# Fitting an antibody to a charged helical surface

How does an antibody hold a surface where arginines and acidic residues sit among small polar and hydrophobic side chains? Charged groups give up water when buried, so they need suitable partners, while nonpolar patches need a close fit. This is the problem posed by a DUF3263 domain-containing protein from Actinomycetota, possibly represented here by a single domain.

Target sequence: MTDLDTVPLTDRDRAILDFERSWWTRGGVKETAIGEELELSASRYYALLAEIMDMPAAMDHDPLLVRRLRRLRDARRRSRAAGAEAARDADAGGRP

Starting antibody Fv: VH: QVQLQQSGAEVMKPGASVKISCKGTGYTFTDSFMEWVKQRPGHGLERIGEIFPEDGVSNYNEKFRGKATFTADKSSKTAYMQLSSLTSEDSAVYYCARIEYGGIPLEYWGQGTSVTVSS VL: DVLMTQTPLSLPVSLGDQASISCRSSQSLEYRRDSYFLEWYLQKPGQSPKLLIYKLSTLASGVPDRFSGSGSGTDFTLKISRVEAEDLGVYYCFQDYKKQITFGGGTKLEIK

Predicted complex (target, then binder):
């Protein structure tokens, strides 16, 4: 048995996934907690999370979280494409 | 086509506050971070922080905590940065820039807003 | 804090020259094997910065392929195979891997 197709999660990768799963339980401001606990900017945290969620090892680590994150990402990509199209097509006195 | 349109130049007195706007069009405003960057002559580019307009939550470079305050108005698709207690060190060009959700880098920048603090 | 040191500070060229700009970070920017959080921006006179390269070597949309980025560890390089007038300006390297996001000090590409 080998894991030839699997890149392992780093300690930071696991910390990011675990933080995403549980941050809401702390109260307070997520982005502040990201900086204090993970030493990342919010934008970099989400960039790393986007990279991590596509790793097979992330699916092994927390399958429910990863599936939810992938669905949210896909929905946002569809919404951004639709929103940009609608903004160019909008005519009701609103402006792009 | 993504556009970030900033408010015009400001000339301010020391101790005053100023509020700079950045209107984002051509994308879903609430799905991107808005970054703020300072540029003084001879000092290059310096990141101030970011806001996520969907929930209004901000993250500041600690150097600017208490100096800069971010807000966003979803209905007008406009982000704001207020600078308080102005000194000559706050004289700079300030940029807004967009980071797409999921970590796409600062691909789109506003045109810059010049703030001059003079005695 | 990650310090970003750019060299040279000024790079005089003739149009059509090759150009090479270096950036050194005080810490590794590798987030995975051979993958790096390192960006390059160009700021032309009187304009806002423009993204050229992200994740070390990926060209941003609309950036001509005469630009390339490379490096490893803490040493990174931006190359321009044939400098054109539109390439003149100040180049910045940038990292946003750590909470304290930093730019390099800049390299001015200018005519001899």
């Amino acid at each position: 048995m080998t894991d030839l197709d699997t890149v392992p999660l780093t300690d930071r990768d696991r910390a990011i996934l675990d933080f995403e799963r549980s941050w809401w339980t702390r109260g307070g401001v997520k982005e502040t907690a990201i900086g204090e606990e993970l030493e990342l900017s919010a934008s970099r945290y989400y960039a790393l999370l986007a990279e991590i969620m596509d790793m097979p090892a992330a699916m092994d680590h927390d399958p429910l979280l990863v599936r939810r994150l992938r669905r949210l990402r896909d929905a946002r990509r569809r919404s951004r494409a639709a929103g940009a199209e609608a903004a160019r097509d909008a005519d009701a006195g609103g402006r792009p | 086509q993504v556009q970030l349109q900033q408010s015009g130049a400001e000339v301010m007195k020391p101790g005053a506050s100023v509020k700079i706007s950045c209107k984002g069009t051509g994308y879903t405003f609430t799905d991107s971070f808005m970054e703020w960057v300072k540029q003084r002559p001879g000092h290059g580019l310096e990141r101030i922080g970011e806001i996520f307009p969907e929930d209004g939550v901000s993250n500041y470079n600690e150097k600017f905590r208490g100096k800069a305050t971010f807000t966003a108005d979803k209905s007008s698709k406009t982000a704001y940065m207020q600078l308080s207690s102005l000194t000559s060190e706050d004289s700079a060009v300030y940029y807004c820039a967009r980071i797409e959700y999921g970590g796409i880098p600062l691909e789109y920048w506003g045109q810059g807003t010049s703030v001059t603090v003079s005695s | 804090d990650v310090l970003m040191t750019q060299t040279p500070l000024s790079l005089p060229v003739s149009l059509g020259d090759q150009a090479s700009i270096s950036c050194r970070s005080s810490q590794s920017l590798e987030y995975r094997r051979d993958s790096y959080f390192l960006e390059w921006y160009l700021q032309k006179p009187g304009q806002s910065p423009k993204l050229l390269i992200y994740k070390l070597s990926t060209l941003a949309s609309g950036v001509p392929d005469r630009f390339s980025g490379s490096g490893s560890g803490t040493d990174f390089t931006l190359k321009i195979s044939r400098v054109e007038a539109e390439d003149l300006g100040v180049y910045y390297c940038f990292q946003d891997y750590k909470k304290q996001i930093t730019f390099g000090g800049g390299t001015k590409l200018e005519i001899k």

Numbering is sequential along each chain and follows no antibody convention. All structures and binding outcomes here are computed, with no measured affinities behind them. Each design is compared with the parent sequence, the best one so far.

## The loops around the central target helix

What happens with heavy-chain Y101W and light-chain R32M+F37W?

Prediction: Computed binding goes down. In the parent sequence, heavy-chain Y101 lies against target Y46 and R76, light-chain F37 against target R44 and L48, and light-chain R32 pairs with target D13. Methionine cannot keep that salt bridge, and the tryptophans may crowd their sites, but the model finds no reliable placement to check.

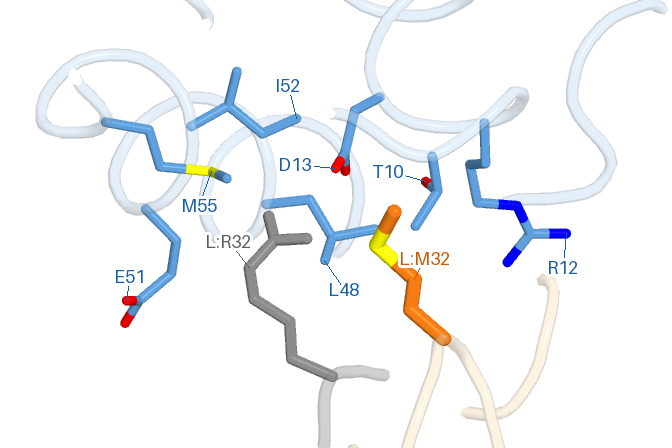
Light-chain R32M overlaid on the parent pose near target D13 and M55, with old side chains gray, new ones orange and target residues blue. Each close-up shows one of several predicted models, with close polar atoms joined by dashes; some don't hold up in repeat predictions, and the text doesn't count them.

How does heavy-chain E35H+E50S fare?

Prediction: The effect is negative, and the docking becomes uncertain. Heavy-chain E35 only grazes target S43, but heavy-chain E50 hydrogen-bonds to that serine and to the backbone of target A42 and S43. A carboxylate suits the exposed amides at the start of a helix, which serine is probably too short to reach.

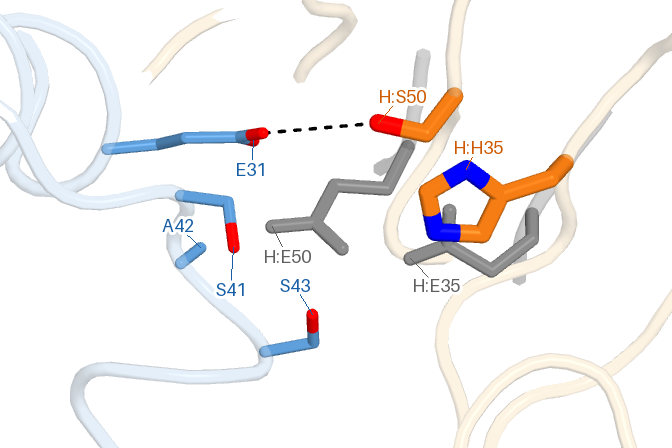
Heavy-chain E35H+E50S beside target S41, A42 and S43.

What about heavy-chain F52Y+N59F+E100D?

Prediction: This design is disfavored by the calculation. Heavy-chain F52 and N59 sit at the fringe of the interface, while E100 rests on target R80. Added bulk or a shorter acid could be responsible, but without a trustworthy pose the cause stays open.

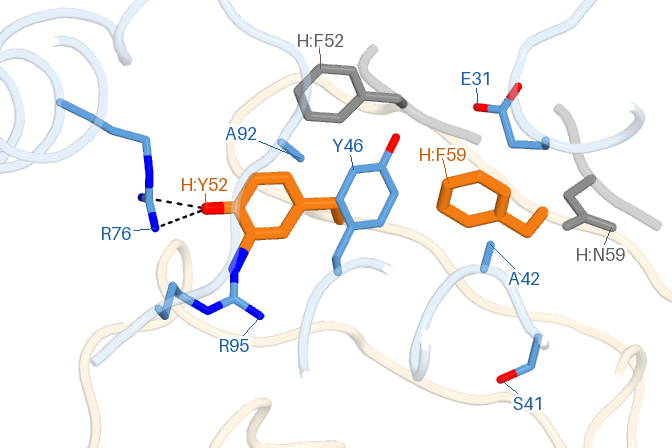
Heavy-chain F52Y+N59F near target E31, S41, A42 and R76.

Can serines replace two acids, through heavy-chain D31S and light-chain D96S?

Prediction: The pair is predicted to impair binding. Heavy-chain D31 lies against target R80, and light-chain D96 forms a salt bridge with target R44. Both arginines lose a nearby negative charge, though the unresolved complex cannot show whether either loss matters alone.

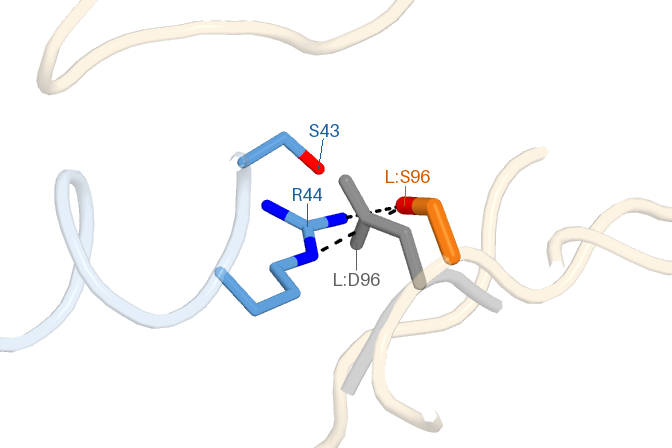
Light-chain D96S beside target S43 and R44.

What follows from exchanging two aromatics, with heavy-chain F33N and light-chain Y31I?

Prediction: The design is expected to bind worse and has no dependable pose. The heavy-chain F33 ring covers target A42, S43 and Y46, while light-chain Y31 meets target L48. Smaller side chains plausibly leave these surfaces poorly covered.

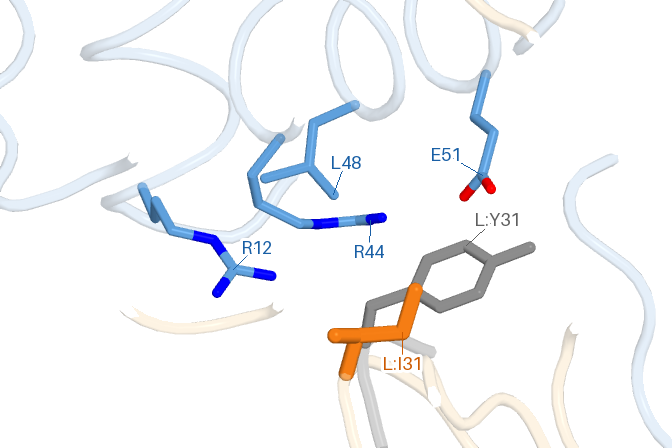
Light-chain Y31I near target R12, R44 and L48.

How do heavy-chain F52M+G103P and light-chain R32P perform?

Prediction: Computed binding falls. Heavy-chain F52 and G103 scarcely reach the target, but light-chain R32 pairs with target D13 and touches target M55. Proline removes that charge and restricts the backbone in both loops, possibly explaining why no clear pose emerges.

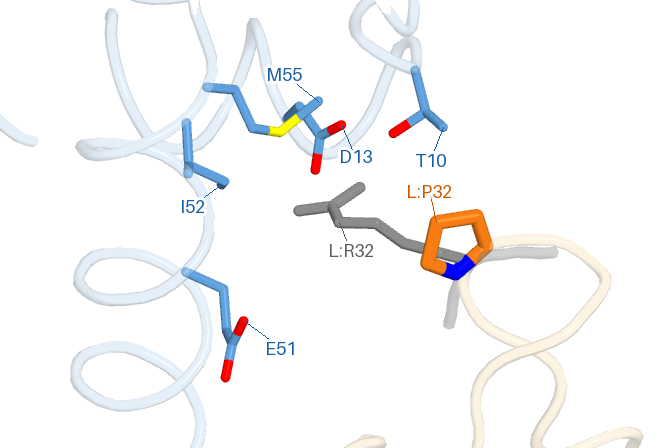
Light-chain R32P overlaid on the parent pose near target D13 and M55.

## The flanks of the site

What does heavy-chain D31L+Y101D do?

Prediction: Binding is essentially unchanged in the calculation. Heavy-chain L31 only brushes target R80, and D101 gives up the tyrosine's packing on target Y46 and R76. Meanwhile, light-chain Y97 trades packing on target R12 for a backbone hydrogen bond with target S41. Neither original heavy-chain side chain appears essential here.

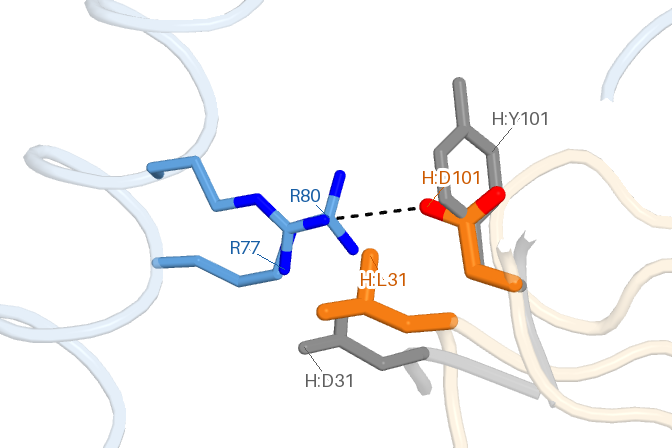
Heavy-chain D31L+Y101D near target R77 and R80, with the parent overlaid on the new pose.

Is heavy-chain E100Y with light-chain F37P+K99R any different?

Prediction: The effect is negative, leaving the binding mode unclear. Proline removes the light-chain F37 ring from target R44 and L48, a plausible cost. However, heavy-chain E100 beside target R80 also changes, as does light-chain K99, whose backbone bonds to target E39.

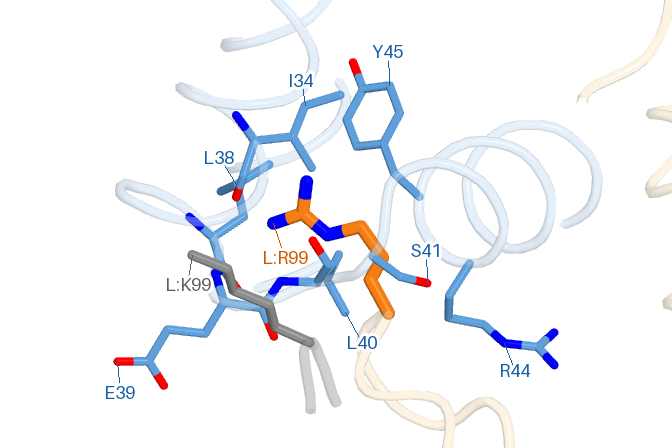
Light-chain K99R overlaid on the parent pose near target E39, L40 and S41.

What comes of heavy-chain F52Q and light-chain Y31R?

Prediction: Computed binding stays about level. Light-chain R31 keeps the contact with target L48 and adds salt bridges to target D13 and E51, while heavy-chain Q52 remains peripheral. Heavy-chain D31 also pairs with target R80. The cost of stripping water from these charges may offset their attraction.

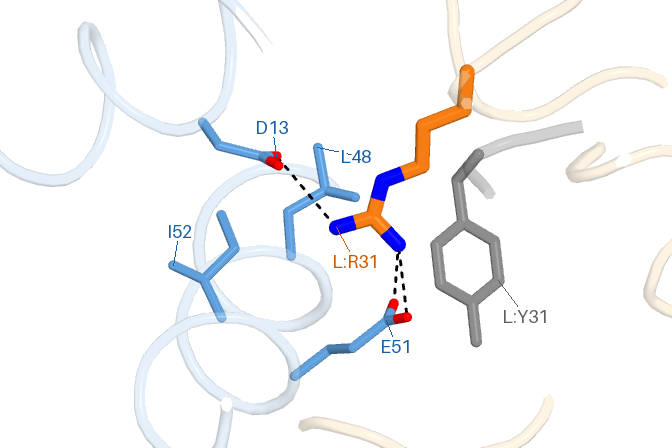
Light-chain Y31R among target D13, L48 and E51.

How do heavy-chain T28I+E100L and light-chain I101E fare?

Prediction: They are predicted to improve binding greatly, and this design becomes the parent sequence. Light-chain E101 hydrogen-bonds to target S41, where isoleucine could only pack. Heavy-chain I28 rests on target R80, which threonine hardly reached. Heavy-chain L100 loses the glutamate's contact with that arginine, which now pairs with heavy-chain D31.

Elsewhere, light-chain Y31 gains a hydrogen bond to target D13, and light-chain K98 no longer sits close to the like charge of target R12. Better polar pairing may explain the gain, but no single mutation can take the credit.

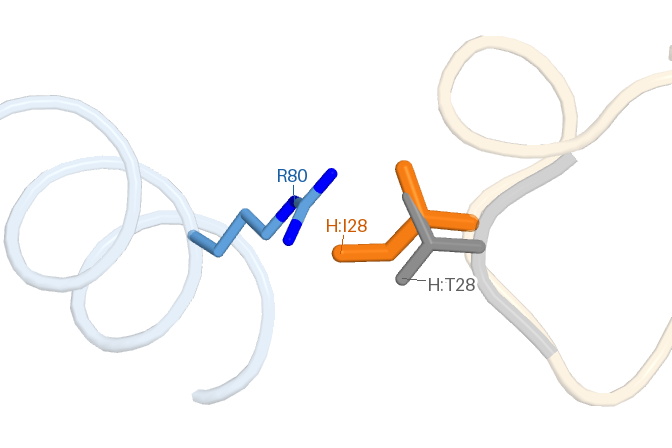
Heavy-chain T28I beside target R80, with the parent overlaid on the new pose.

## Contacts across both antibody chains

What happens when this parent takes heavy-chain F33L and light-chain K99R?

Prediction: Computed binding drops sharply, and no convincing complex forms. Leucine is hydrophobic but lacks the flat face that heavy-chain F33 presents to target A42, S43 and Y46. Light-chain K99R, at a position touching target E39 and L40, appeared in an earlier disfavored design and may contribute too.

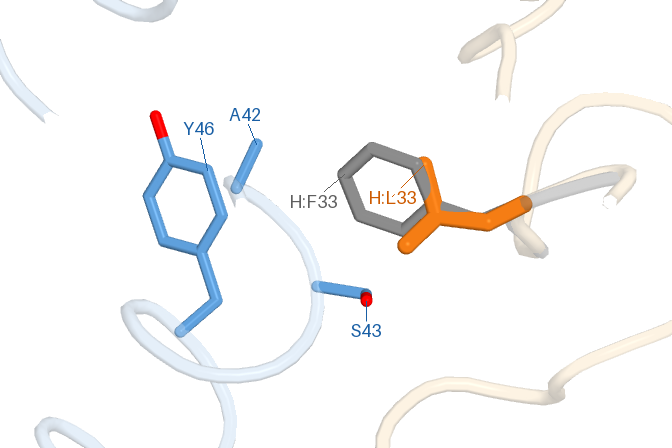
Heavy-chain F33L overlaid on the parent pose beside target A42, S43 and Y46.

What about heavy-chain F33H with light-chain R32E+Y97R?

Prediction: This combination is strongly disfavored. In the parent, light-chain R32 pairs with target D13, and light-chain Y97 hydrogen-bonds to target R12. The mutations would bring like charges together at both sites and make the heavy-chain ring smaller and more polar. With the pose uncertain, these remain inferences.

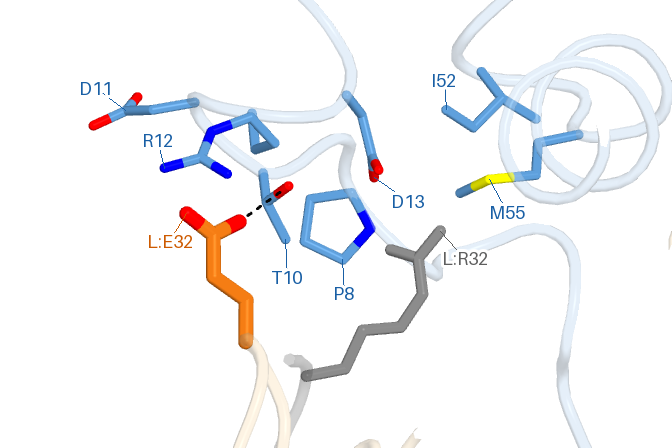
Light-chain R32E near target R12, D13 and M55.

How does heavy-chain F33T+Y101V with light-chain D96E compare?

Prediction: It is predicted to bind much worse, with no settled orientation. Heavy-chain Y101 has no steady contact in this parent. Likelier causes are the lost heavy-chain ring over target Y46 or the longer light-chain acid, which could misalign the pairing with target R44.

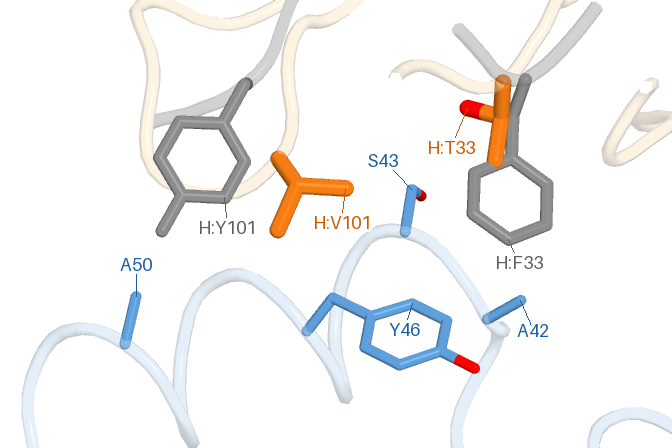
Heavy-chain F33T+Y101V near target A42, S43 and Y46.

What is the effect of heavy-chain I28Q and light-chain Y31E?

Prediction: The effect is negative, and the pose shifts. Heavy-chain Q28 loses the packing on target R80. Light-chain E31 gains a salt bridge with target R12 and a hydrogen bond to target T10, but leaves target L48 and sits near the negative target D13, with which tyrosine formed a hydrogen bond. Repulsion and lost packing may outweigh the new bonds.

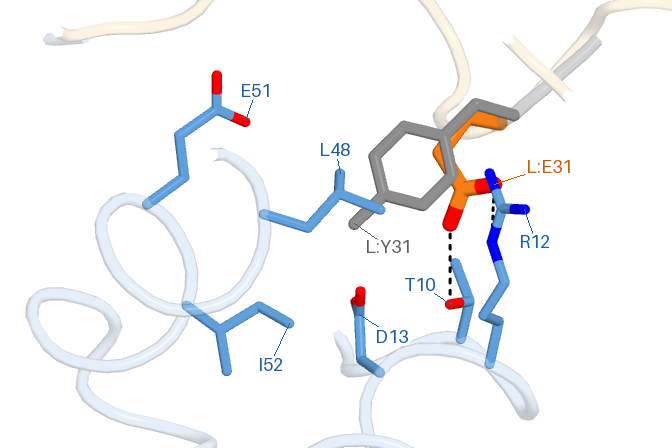
Light-chain Y31E among target T10, R12, D13 and L48.

Where do heavy-chain Y101I and light-chain D96S lead?

Prediction: Computed binding goes up, and both mutations are kept. Heavy-chain I101 packs against target Y46 and makes a backbone hydrogen bond with target R80, where tyrosine had no steady contact. Light-chain S96 replaces the salt bridge to target R44 with a hydrogen bond. Heavy-chain F52, D55 and N59 gain packing, while I28 leaves target R80.

Light-chain D96S was disfavored alongside heavy-chain D31S in the starting sequence, so its effect may depend on the accompanying residues.

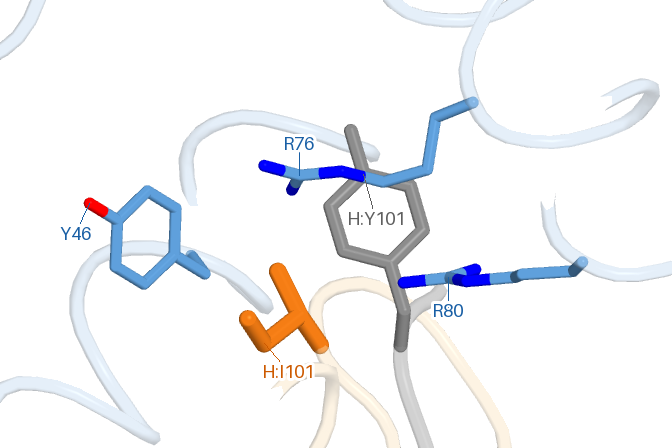
Heavy-chain Y101I near target Y46, R76 and R80, with the parent overlaid on the new pose.

## What the target asks of a binder

The best design carries heavy-chain T28I+E100L+Y101I and light-chain D96S+I101E. It is predicted to bind far better than the start, with moderate confidence in the modelled interface.

Final sequence: VH: QVQLQQSGAEVMKPGASVKISCKGTGYIFTDSFMEWVKQRPGHGLERIGEIFPEDGVSNYNEKFRGKATFTADKSSKTAYMQLSSLTSEDSAVYYCARILIGGIPLEYWGQGTSVTVSS VL: DVLMTQTPLSLPVSLGDQASISCRSSQSLEYRRDSYFLEWYLQKPGQSPKLLIYKLSTLASGVPDRFSGSGSGTDFTLKISRVEAEDLGVYYCFQSYKKQETFGGGTKLEIK

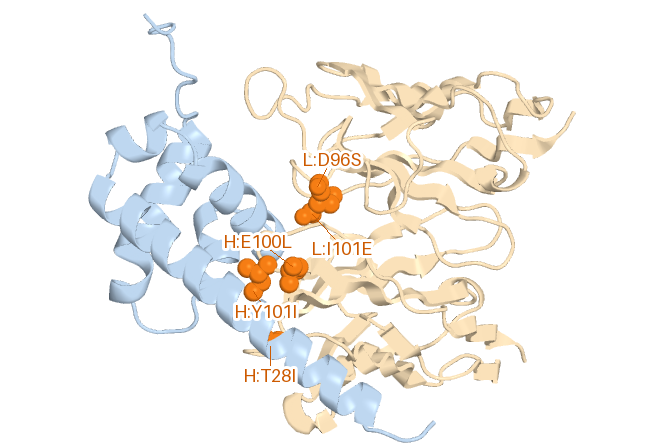
The final complex, with the target pale blue, the antibody pale orange and side chains that differ from the start as orange spheres.

At the start of the central target helix, the predictions favor hydrogen-bond acceptors: heavy-chain E50 for target A42 and S43, and light-chain E101 for target S41. Target R44 can be met by a neutral hydroxyl, light-chain S96. Along the helix they favor nonpolar cover, with heavy-chain F33 and I101 on target Y46, and light-chain Y31 and F37 on target L48.

On the flanks, the favored design pairs light-chain R32 with target D13, light-chain K55 with target E51, and heavy-chain D31 with target R76 and R80. Heavy-chain L100 also packs on target R80.

The predictions argue against replacing heavy-chain F33 or E50, or light-chain R32 or F37, and against loop prolines or an acid beside target D13, although all these changes came with other mutations. Extra salt bridges alone do not guarantee better computed binding: this surface appears to favor well-placed hydrogen bonds supported by close packing.